Antibody Fv substitutions against BlaI

The target is the bacterial transcriptional regulator BlaI: MTPVPRIRLGKLEMAVLEHLWSVRFADAKAVHSIIGTQRGITLNTIQSTLERLHDKGLLSRGKISHAYIYVPKLQREQLMGRIIEDVMTAFSDGKSQPMLSAFVDFAARVDERNLERLERLIAARREAQEPKP

The starting Fv, numbered sequentially along each chain (H: marks heavy, L: light, and unprefixed residues are the target's): VH: QVKLVQSGAEVKKPGASVKVSCKASGYTITGFITAWVRQAPGQGLEWIGEINLSLGITNYAQKFQGRATMTADTSTSTVYMELSSLRSEDTAVYYCARFVDFVVGMDVWGQGTTVTVSS VL: DIQMTQSPSSLSASVGDRVTITCQASQDVHKFLNWYQQKPGKAPKLLIYYASTLQSGVPSRFSGSGSGTDYTFTISSLQPEDIATYYCQQAIYLPITFGGGTKVEIK

Predicted complex (target, then binder):
């Protein structure tokens, strides 16, 4: 079975997530005062955005006093990893070469130094796996 | 019944490392955040960082990034904080504290561990 | 980083007096503001969280209020056992930050 619930994030949803990764948690009023007023967005829209992110499994929700408090379930890197896994599962059943080639080409176009960064990451990964005598 | 017990006082030379332990009893550490706060003699409270075992993340104040490392051993209900490249200004009492996942403050504190860094 | 400015830095009052401590954040902390008591040689103790909620087992003479950037901690009738240093702390932004403390003494 290919479990690919596509994670689709609108611009506001992404902005809310970016904010939540910079704080420990927030209620709807806090998110509204920081993000919503700058964008001319109502408290009700922020509330529904938080609920959609929660329904998508991206936020945990708790309660303090009479307000819901939200915290991200995944850090940015974990979400990126989940998105990458979903794409690879959907398009590749054992063949990852085209995906890796496309990623390397993209990384190099953004910043040529990314090739060196990738080499360092690969080397570090190999050292962590290498058995020591 | 909830309790945090820290390891004993340490005397270190500049450049050394120290590893402070914080043993929890009366609760499961994987359901909470464990924070580390220090207090230099006559000074206020300073947050070093925290480890969130339920999310598998650590956060450090920028001045401690690269020097502080927080780990845990869930089988012994113990959290550790290691501070490397010690300086005399690292002389302080180091506290661990339980931080609830949602909004509540540091509701349970360890007794503190005095770390003295001197030549 | 969020600066937490606590006032006054110290005070003396008589038993039975009303004591007020203020805490100002450099930006809105949305009531994610806690108050701690620290007696000499002891670890801090949580008194108030979420600006105004009293922690279990804390005497009712302690209270907190405020919103936005401005928060107030009050002891309605100072007792001898309230000699301590009091700290505010914001809990929403990383890094977590504390006020500079207010030392409360008895005249």
């Amino acid at each position: 079975m290919t479990p690919v619930p596509r994670i689709r994030l609108g611009k506001l949803e992404m902005a809310v997530l970016e904010h939540l990764w910079s704080v420990r948690f927030a209620d709807a009023k806090a998110v509204h005062s920081i993000i919503g007023t700058q964008r001319g967005i109502t408290l009700n829209t922020i509330q529904s955005t938080l609920e959609r992110l929660h329904d998508k499994g991206l936020l945990s929700r708790g309660k303090i006093s009479h307000a819901y408090i939200y915290v991200p379930k995944l850090q940015r890197e974990q979400l990126m990893g989940r998105i990458i896994e979903d794409v690879m599962t959907a398009f590749s059943d054992g063949k990852s070469q085209p995906m890796l080639s496309a990623f390397v080409d993209f990384a190099a176009r953004v910043d040529e130094r990314n090739l060196e960064r990738l080499e360092r990451l690969i080397a570090a990964r190999r050292e962590a796996q290498e058995p020591k005598p | 019944q909830v309790k945090l017990v820290q390891s004993g006082a340490e005397v270190k030379k500049p450049g050394a490392s120290v590893k402070v332990s914080c043993k929890a009893s009366g609760y499961t550490i994987t359901g909470f955040i464990t924070a580390w706060v220090r207090q230099a003699p006559g000074q206020g409270l300073e947050w070093i960082g925290e480890i969130n075992l339920s999310l598998g993340i650590t956060n450090y104040a920028q001045k401690f990034q690269g020097r502080a490392t927080m780990t845990a051993d869930t089988s012994t209900s113990t959290v550790y904080m290691e501070l490397s490249s010690l300086r005399s200004e690292d002389t302080a009492v180091y506290y661990c504290a339980r931080f609830v996942d949602f909004v509540v403050g540091m509701d349970v504190w360890g007794q503190g561990t005095t770390v003295t860094v001197s030549s | 980083d969020i600066q937490m400015t606590q006032s006054p830095s110290s005070l003396s009052a008589s038993v039975g007096d009303r004591v007020t401590i203020t805490c100002q954040a450099s930006q809105d902390v949305h009531k994610f503001l806690n108050w701690y008591q620290q007696k000499p040689g002891k670890a801090p103790k949580l008194l108030i969280y979420y600006a105004s909620t009293l922690q279990s087992g804390v005497p009712s003479r302690f209270s907190g209020s405020g919103s936005g950037t401005d928060y107030t901690f009050t002891i309605s009738s100072l007792q001898p056992e309230d000699i301590a240093t009091y700290y505010c702390q914001q809990a929403i932004y990383l890094p977590i930050t504390f006020g500079g403390g207010t030392k409360v003494e008895i005249k």

Every structure and every effect on binding described here came from computation, with nothing measured at the bench.

Round 1. L:I92→H underperformed the starting design in silico. In CDR-L3, L:I92 had rested against target V23 while its backbone formed a hydrogen bond with the backbone of R24. The histidine variant could not be placed on the target with confidence, so it offered no new contacts to compare. A polar imidazole is plausibly a poorer partner for valine than a branched aliphatic side chain, and the isoleucine stayed.

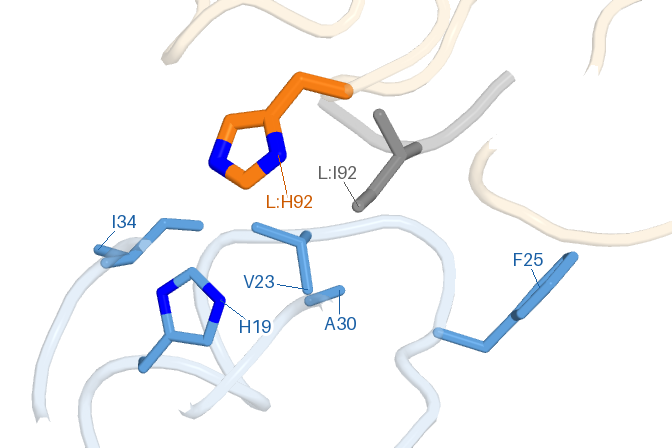
L:I92→H near target V23, F25, A30 and I34, with the old side chain in gray, the new one in orange and target residues in blue. In every panel, a dashed line is a polar contact in that particular model; the discussion ignores those that don't recur across predictions.

Round 2. Next door, L:Y93→E was also disfavored by the calculation. The tyrosine had leaned on the same V23, and with glutamate the model found no dependable binding mode. An acid might look attractive so close to R24 in the target sequence, but the contact at this position was with a nonpolar residue. Exchanging a broad ring for a carboxylate, which is costly to strip of water, probably suited it badly. The starting design remained the best design so far.

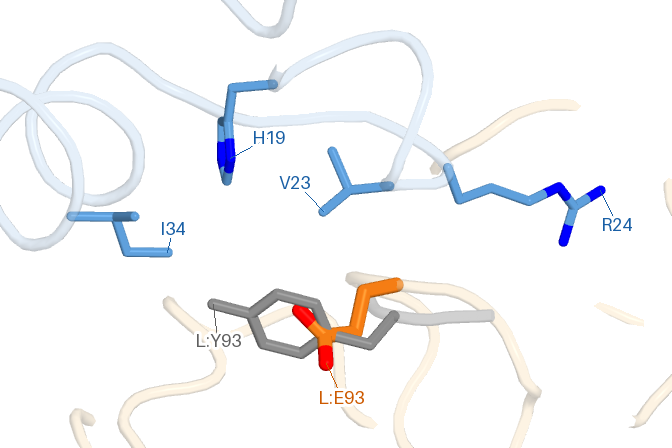
L:Y93→E, shown with target H19, V23, R24 and I34.

Round 3. H:L55→W made the Fv less likely to bind, by the model. This CDR-H2 leucine had lain against K73 in a target loop, where it could make use of the hydrocarbon portion of the lysine side chain. The tryptophan variant had no trustworthy pose. A large, rigid indole may have been hard to fit there, although no clash could be established, and the leucine was kept.

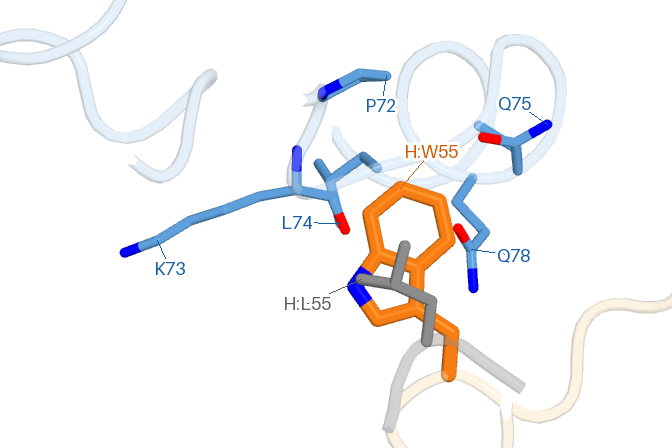
H:L55→W, with the variant laid onto the earlier design's pose, beside target P72, K73, L74, Q75 and Q78.

Round 4. H:D101→V was predicted to be beneficial. The aspartate in CDR-H3 had made no consistent contact with the target, whereas valine settled against F25 and V71. The likely explanation is that an idle charge beside a hydrophobic patch gave way to a side chain able to cover it. The surroundings adjusted too: H:F99 picked up F25, H:L55 reached Q75 and L:F32 reached D27. In exchange, H:V103 left F25, L:H30 left I34, and the backbone hydrogen bond between L:I92 and R24 dropped out. This variant became the best design so far.

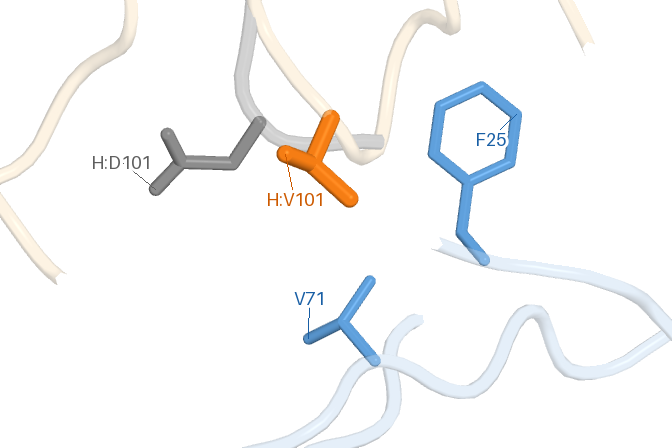
H:D101→V next to target F25 and V71.

Round 5. With H:F102→Q, the Fv underperformed the best design so far in silico. The phenylalanine, also in CDR-H3, had spread over S60, R61, G62, I69 and V71 on the target's strands. Glutamine only grazed I64, and a hydrogen bond from L:H30 to S33 disappeared as well. The long polar side chain seems to have surrendered the ring's packing without bringing anything in return, and it was not adopted.

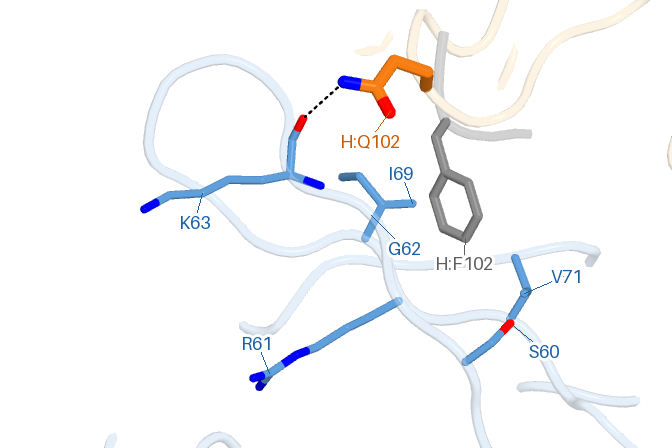
H:F102→Q against target S60, R61, G62, K63, I69 and V71.

Round 6. L:Y49→F was predicted to be neutral. This framework position touched I64 with either residue in place. Because the two side chains differ only by a hydroxyl, the ring apparently supplied the contact and the hydroxyl mattered little. The best design so far kept its tyrosine.

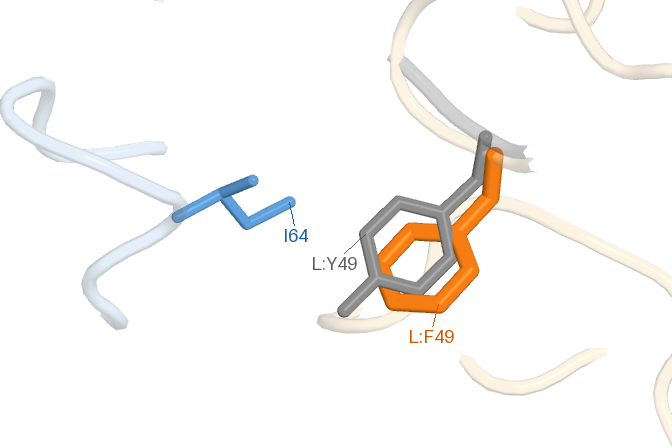
L:Y49→F alongside target I64.

Round 7. H:L55→Q and H:V101→F, made together, were disfavored by the calculation. At H:55, nonpolar contact with L74 and Q75 was replaced by a hydrogen bond to the backbone of P72. At H:101, phenylalanine retained F25 and V71 and extended to R61 and I69, while L:I92 recovered its backbone bond to R24. These contacts look like gains and do not readily explain the result. Losing the leucine's packing or crowding CDR-H3 could each have contributed, but neither substitution was tried alone. Both were dropped.

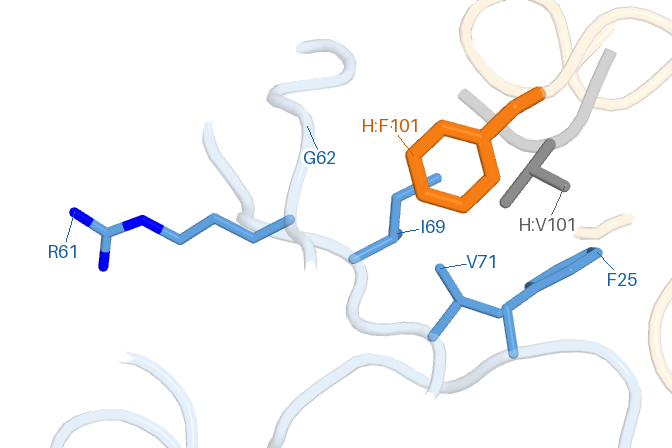
H:V101→F, one of the two substitutions, among target F25, R61, G62, I69 and V71.

Round 8. The model rated H:F102→K less likely to bind than the best design so far. Like glutamine, lysine gave up the ring's footprint on the strands and merely brushed I64. L:H30 again lost its hydrogen bond to S33 and H:L55 lost Q75, although the L:I92 backbone bond to R24 returned. A long, flexible side chain with a polar tip again appeared to be a poor fit, and a positive charge near R61 and K63 may have added to the problem. The substitution was discarded.

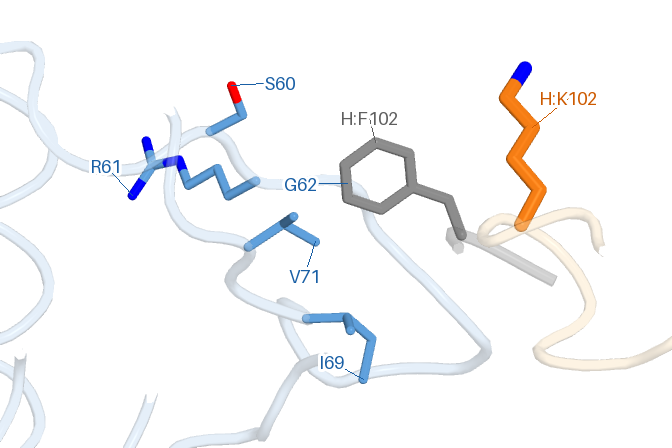
H:F102→K with target S60, R61, G62, I69 and V71.

Round 9. H:E50→Q was predicted to be strongly deleterious. The CDR-H2 glutamate had sat against R24 and formed a salt bridge with it, and the glutamine variant could not be docked convincingly. Glutamine has almost the same size and shape but no charge, which makes this an informative comparison: the charge pairing with R24 was very likely an anchor for the modelled complex. H:E50 stayed.

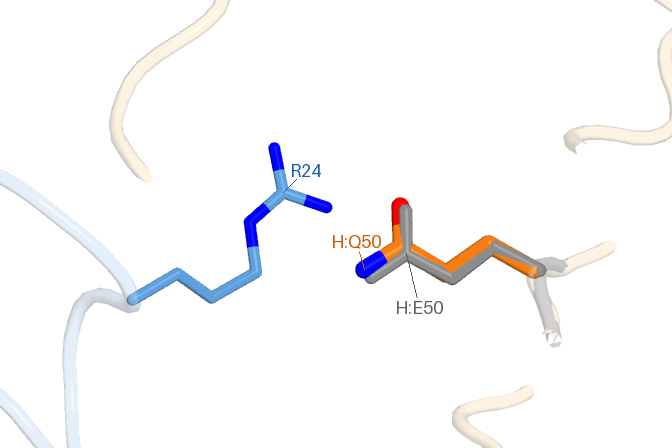
H:E50→Q, with the variant laid onto the earlier design's pose, facing target R24.

Round 10. The pair H:F102→M and H:V104→M underperformed in silico by a wide margin. Beforehand, H:F102 had covered the strand surface from S60 to G62 along with I69 and V71, and H:V104 had touched F25. Afterwards there was no reliable pose to inspect. Methionine is hydrophobic, but two long, flexible side chains may have disturbed the shape of CDR-H3. Their separate effects could not be told apart, and neither was retained.

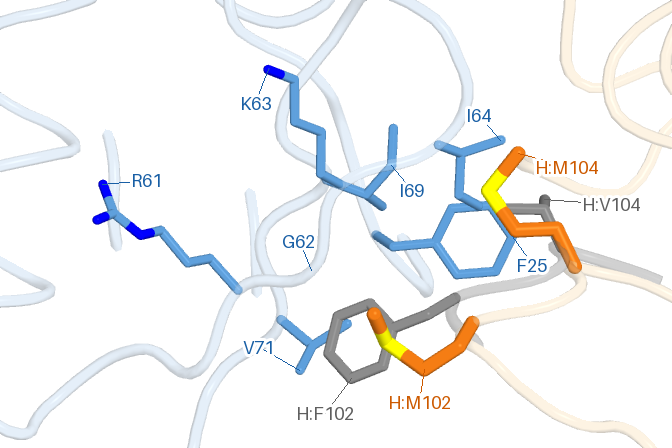
H:F102→M and H:V104→M near target F25, R61, G62, K63, I64, I69 and V71.

Round 11. H:F99→L combined with L:L94→Y was favored by the calculation. In CDR-H3, the leucine touched both R24 and F25, where phenylalanine had touched only F25. In CDR-L3, the tyrosine held on to R24 and added V23. Elsewhere, L:Y50 gained A67 and I69, the L:I92 backbone bond to R24 re-formed, and H:L55 lost Q75. A smaller residue on one chain and a larger one on the other may have fitted more closely around the V23–F25 loop, though the credit cannot be assigned to either alone. Both were carried forward in the new best design so far.

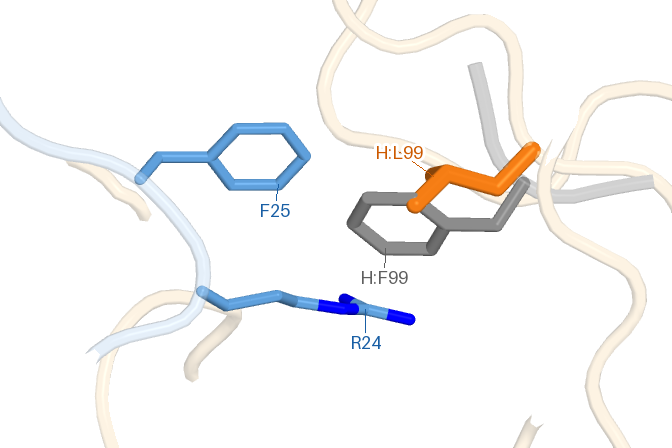
H:F99→L, one of the two substitutions, beside target R24 and F25.

Round 12. H:F102→S outperformed the best design so far in silico. Serine lost the ring's broad packing and only skimmed G62, K63 and I64, so its own contacts do not account for the gain. Its neighbors H:V101 and H:V104, however, both reached I69. L:H30 regained I34 while losing its hydrogen bond to S33, L:I92 lost a contact with F25, and L:Y94 lost V23. One reading is that a small residue let the flanking valines close in on the target, which the longer glutamine, lysine and methionine might have obstructed. Those were tried before the round 11 substitutions, though, so the background may also have mattered. The serine was kept.

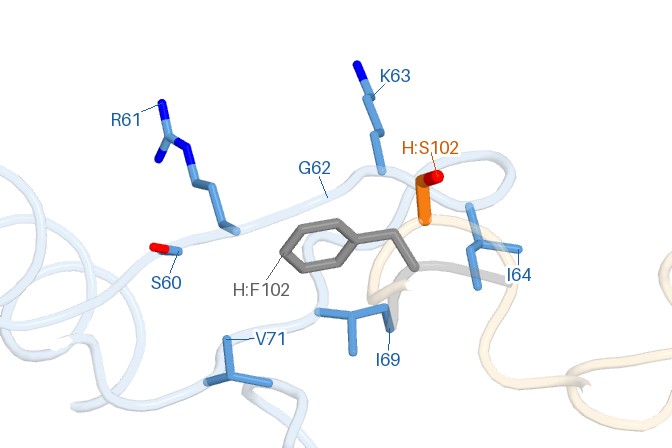
H:F102→S over target S60, R61, G62, K63, I64, I69 and V71.

Round 13. L:Y50→W left the Fv much less likely to bind, by the model. This CDR-L2 tyrosine had done double duty, forming a hydrogen bond with D27 and nestling against I64, A67 and I69. Tryptophan made no lasting contact, and the Fv moved to a different pose. H:I33 now met F25 and I64, H:L55 slid from K73 and L74 to V71, and H:V101 lost V71. The bulkier indole presumably could not reproduce the tyrosine's combination of ring fit and hydroxyl placement, so L:Y50 remained.

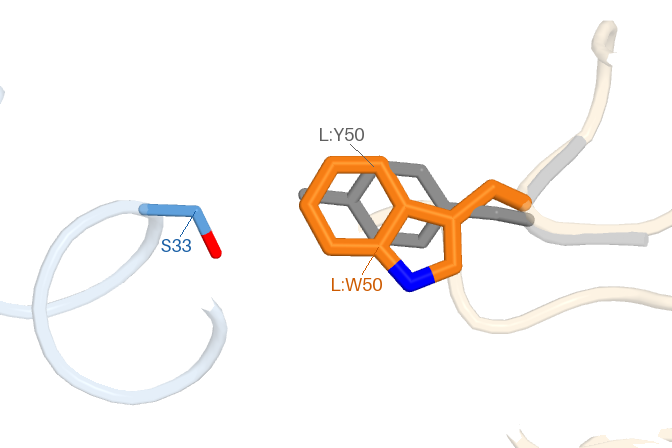
L:Y50→W, with the old binder laid onto the new pose and target S33 drawn.

Round 14. The calculation was essentially indifferent to L:I96→L. Both isomers lay against R24 from CDR-L3. The variant added contacts from L:A91 to F25 and from L:Y94 to S22 and V23, but these brought no predicted advantage. The position seemed to accept either branching pattern, and the isoleucine was left in place.

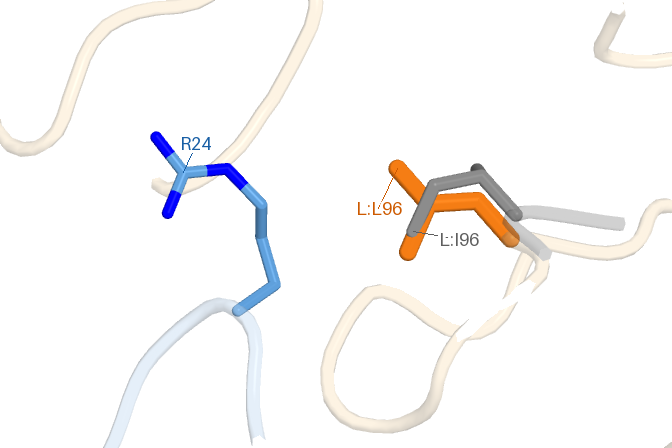
L:I96→L next to target R24.

The best design overall came from round 12 and carried H:F99→L, H:D101→V, H:F102→S and L:L94→Y. It far outperformed the starting design in silico, although its predicted interface was only moderately confident.

Its sequence: VH: QVKLVQSGAEVKKPGASVKVSCKASGYTITGFITAWVRQAPGQGLEWIGEINLSLGITNYAQKFQGRATMTADTSTSTVYMELSSLRSEDTAVYYCARLVVSVVGMDVWGQGTTVTVSS VL: DIQMTQSPSSLSASVGDRVTITCQASQDVHKFLNWYQQKPGKAPKLLIYYASTLQSGVPSRFSGSGSGTDYTFTISSLQPEDIATYYCQQAIYYPITFGGGTKVEIK

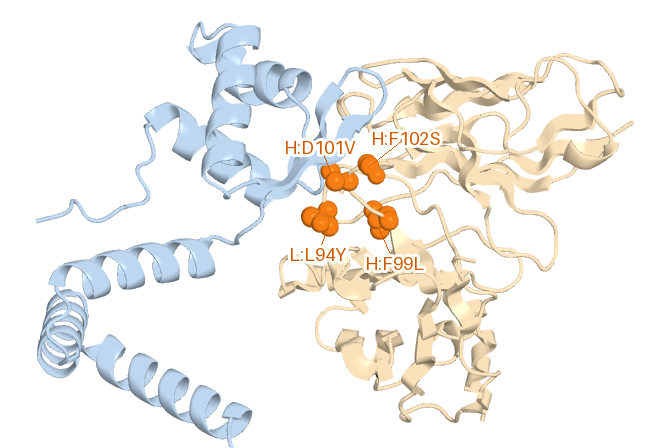
The whole final complex, with BlaI in pale blue, the Fv in pale orange and the side chains that differ from the start as orange spheres.

On this target, the predictions favor a binder built around the loop from V23 to D27. R24 calls for an acidic partner at H:50, with H:L99, L:Y94 and an aliphatic residue at L:96 packed around it, while L:I92 and L:Y93 cover V23. The hydrophobic surface of F25, I69 and V71 suits compact nonpolar residues such as H:V101 and H:V104, with a small serine at H:102 preferred in the final setting. Tyrosine at L:50 links D27 to I64, A67 and I69, either tyrosine or phenylalanine serves at L:49, and leucine at H:55 suits the edge at K73 and L74.

The calculations argue against neutralizing H:E50, placing histidine at L:92 or glutamate at L:93, leaving an unpaired acid at H:101, putting long flexible side chains at H:102, or enlarging H:55 or L:50 to tryptophan. Extra contacts alone did not guarantee better predicted binding, so judge each substitution by how the whole interface responds.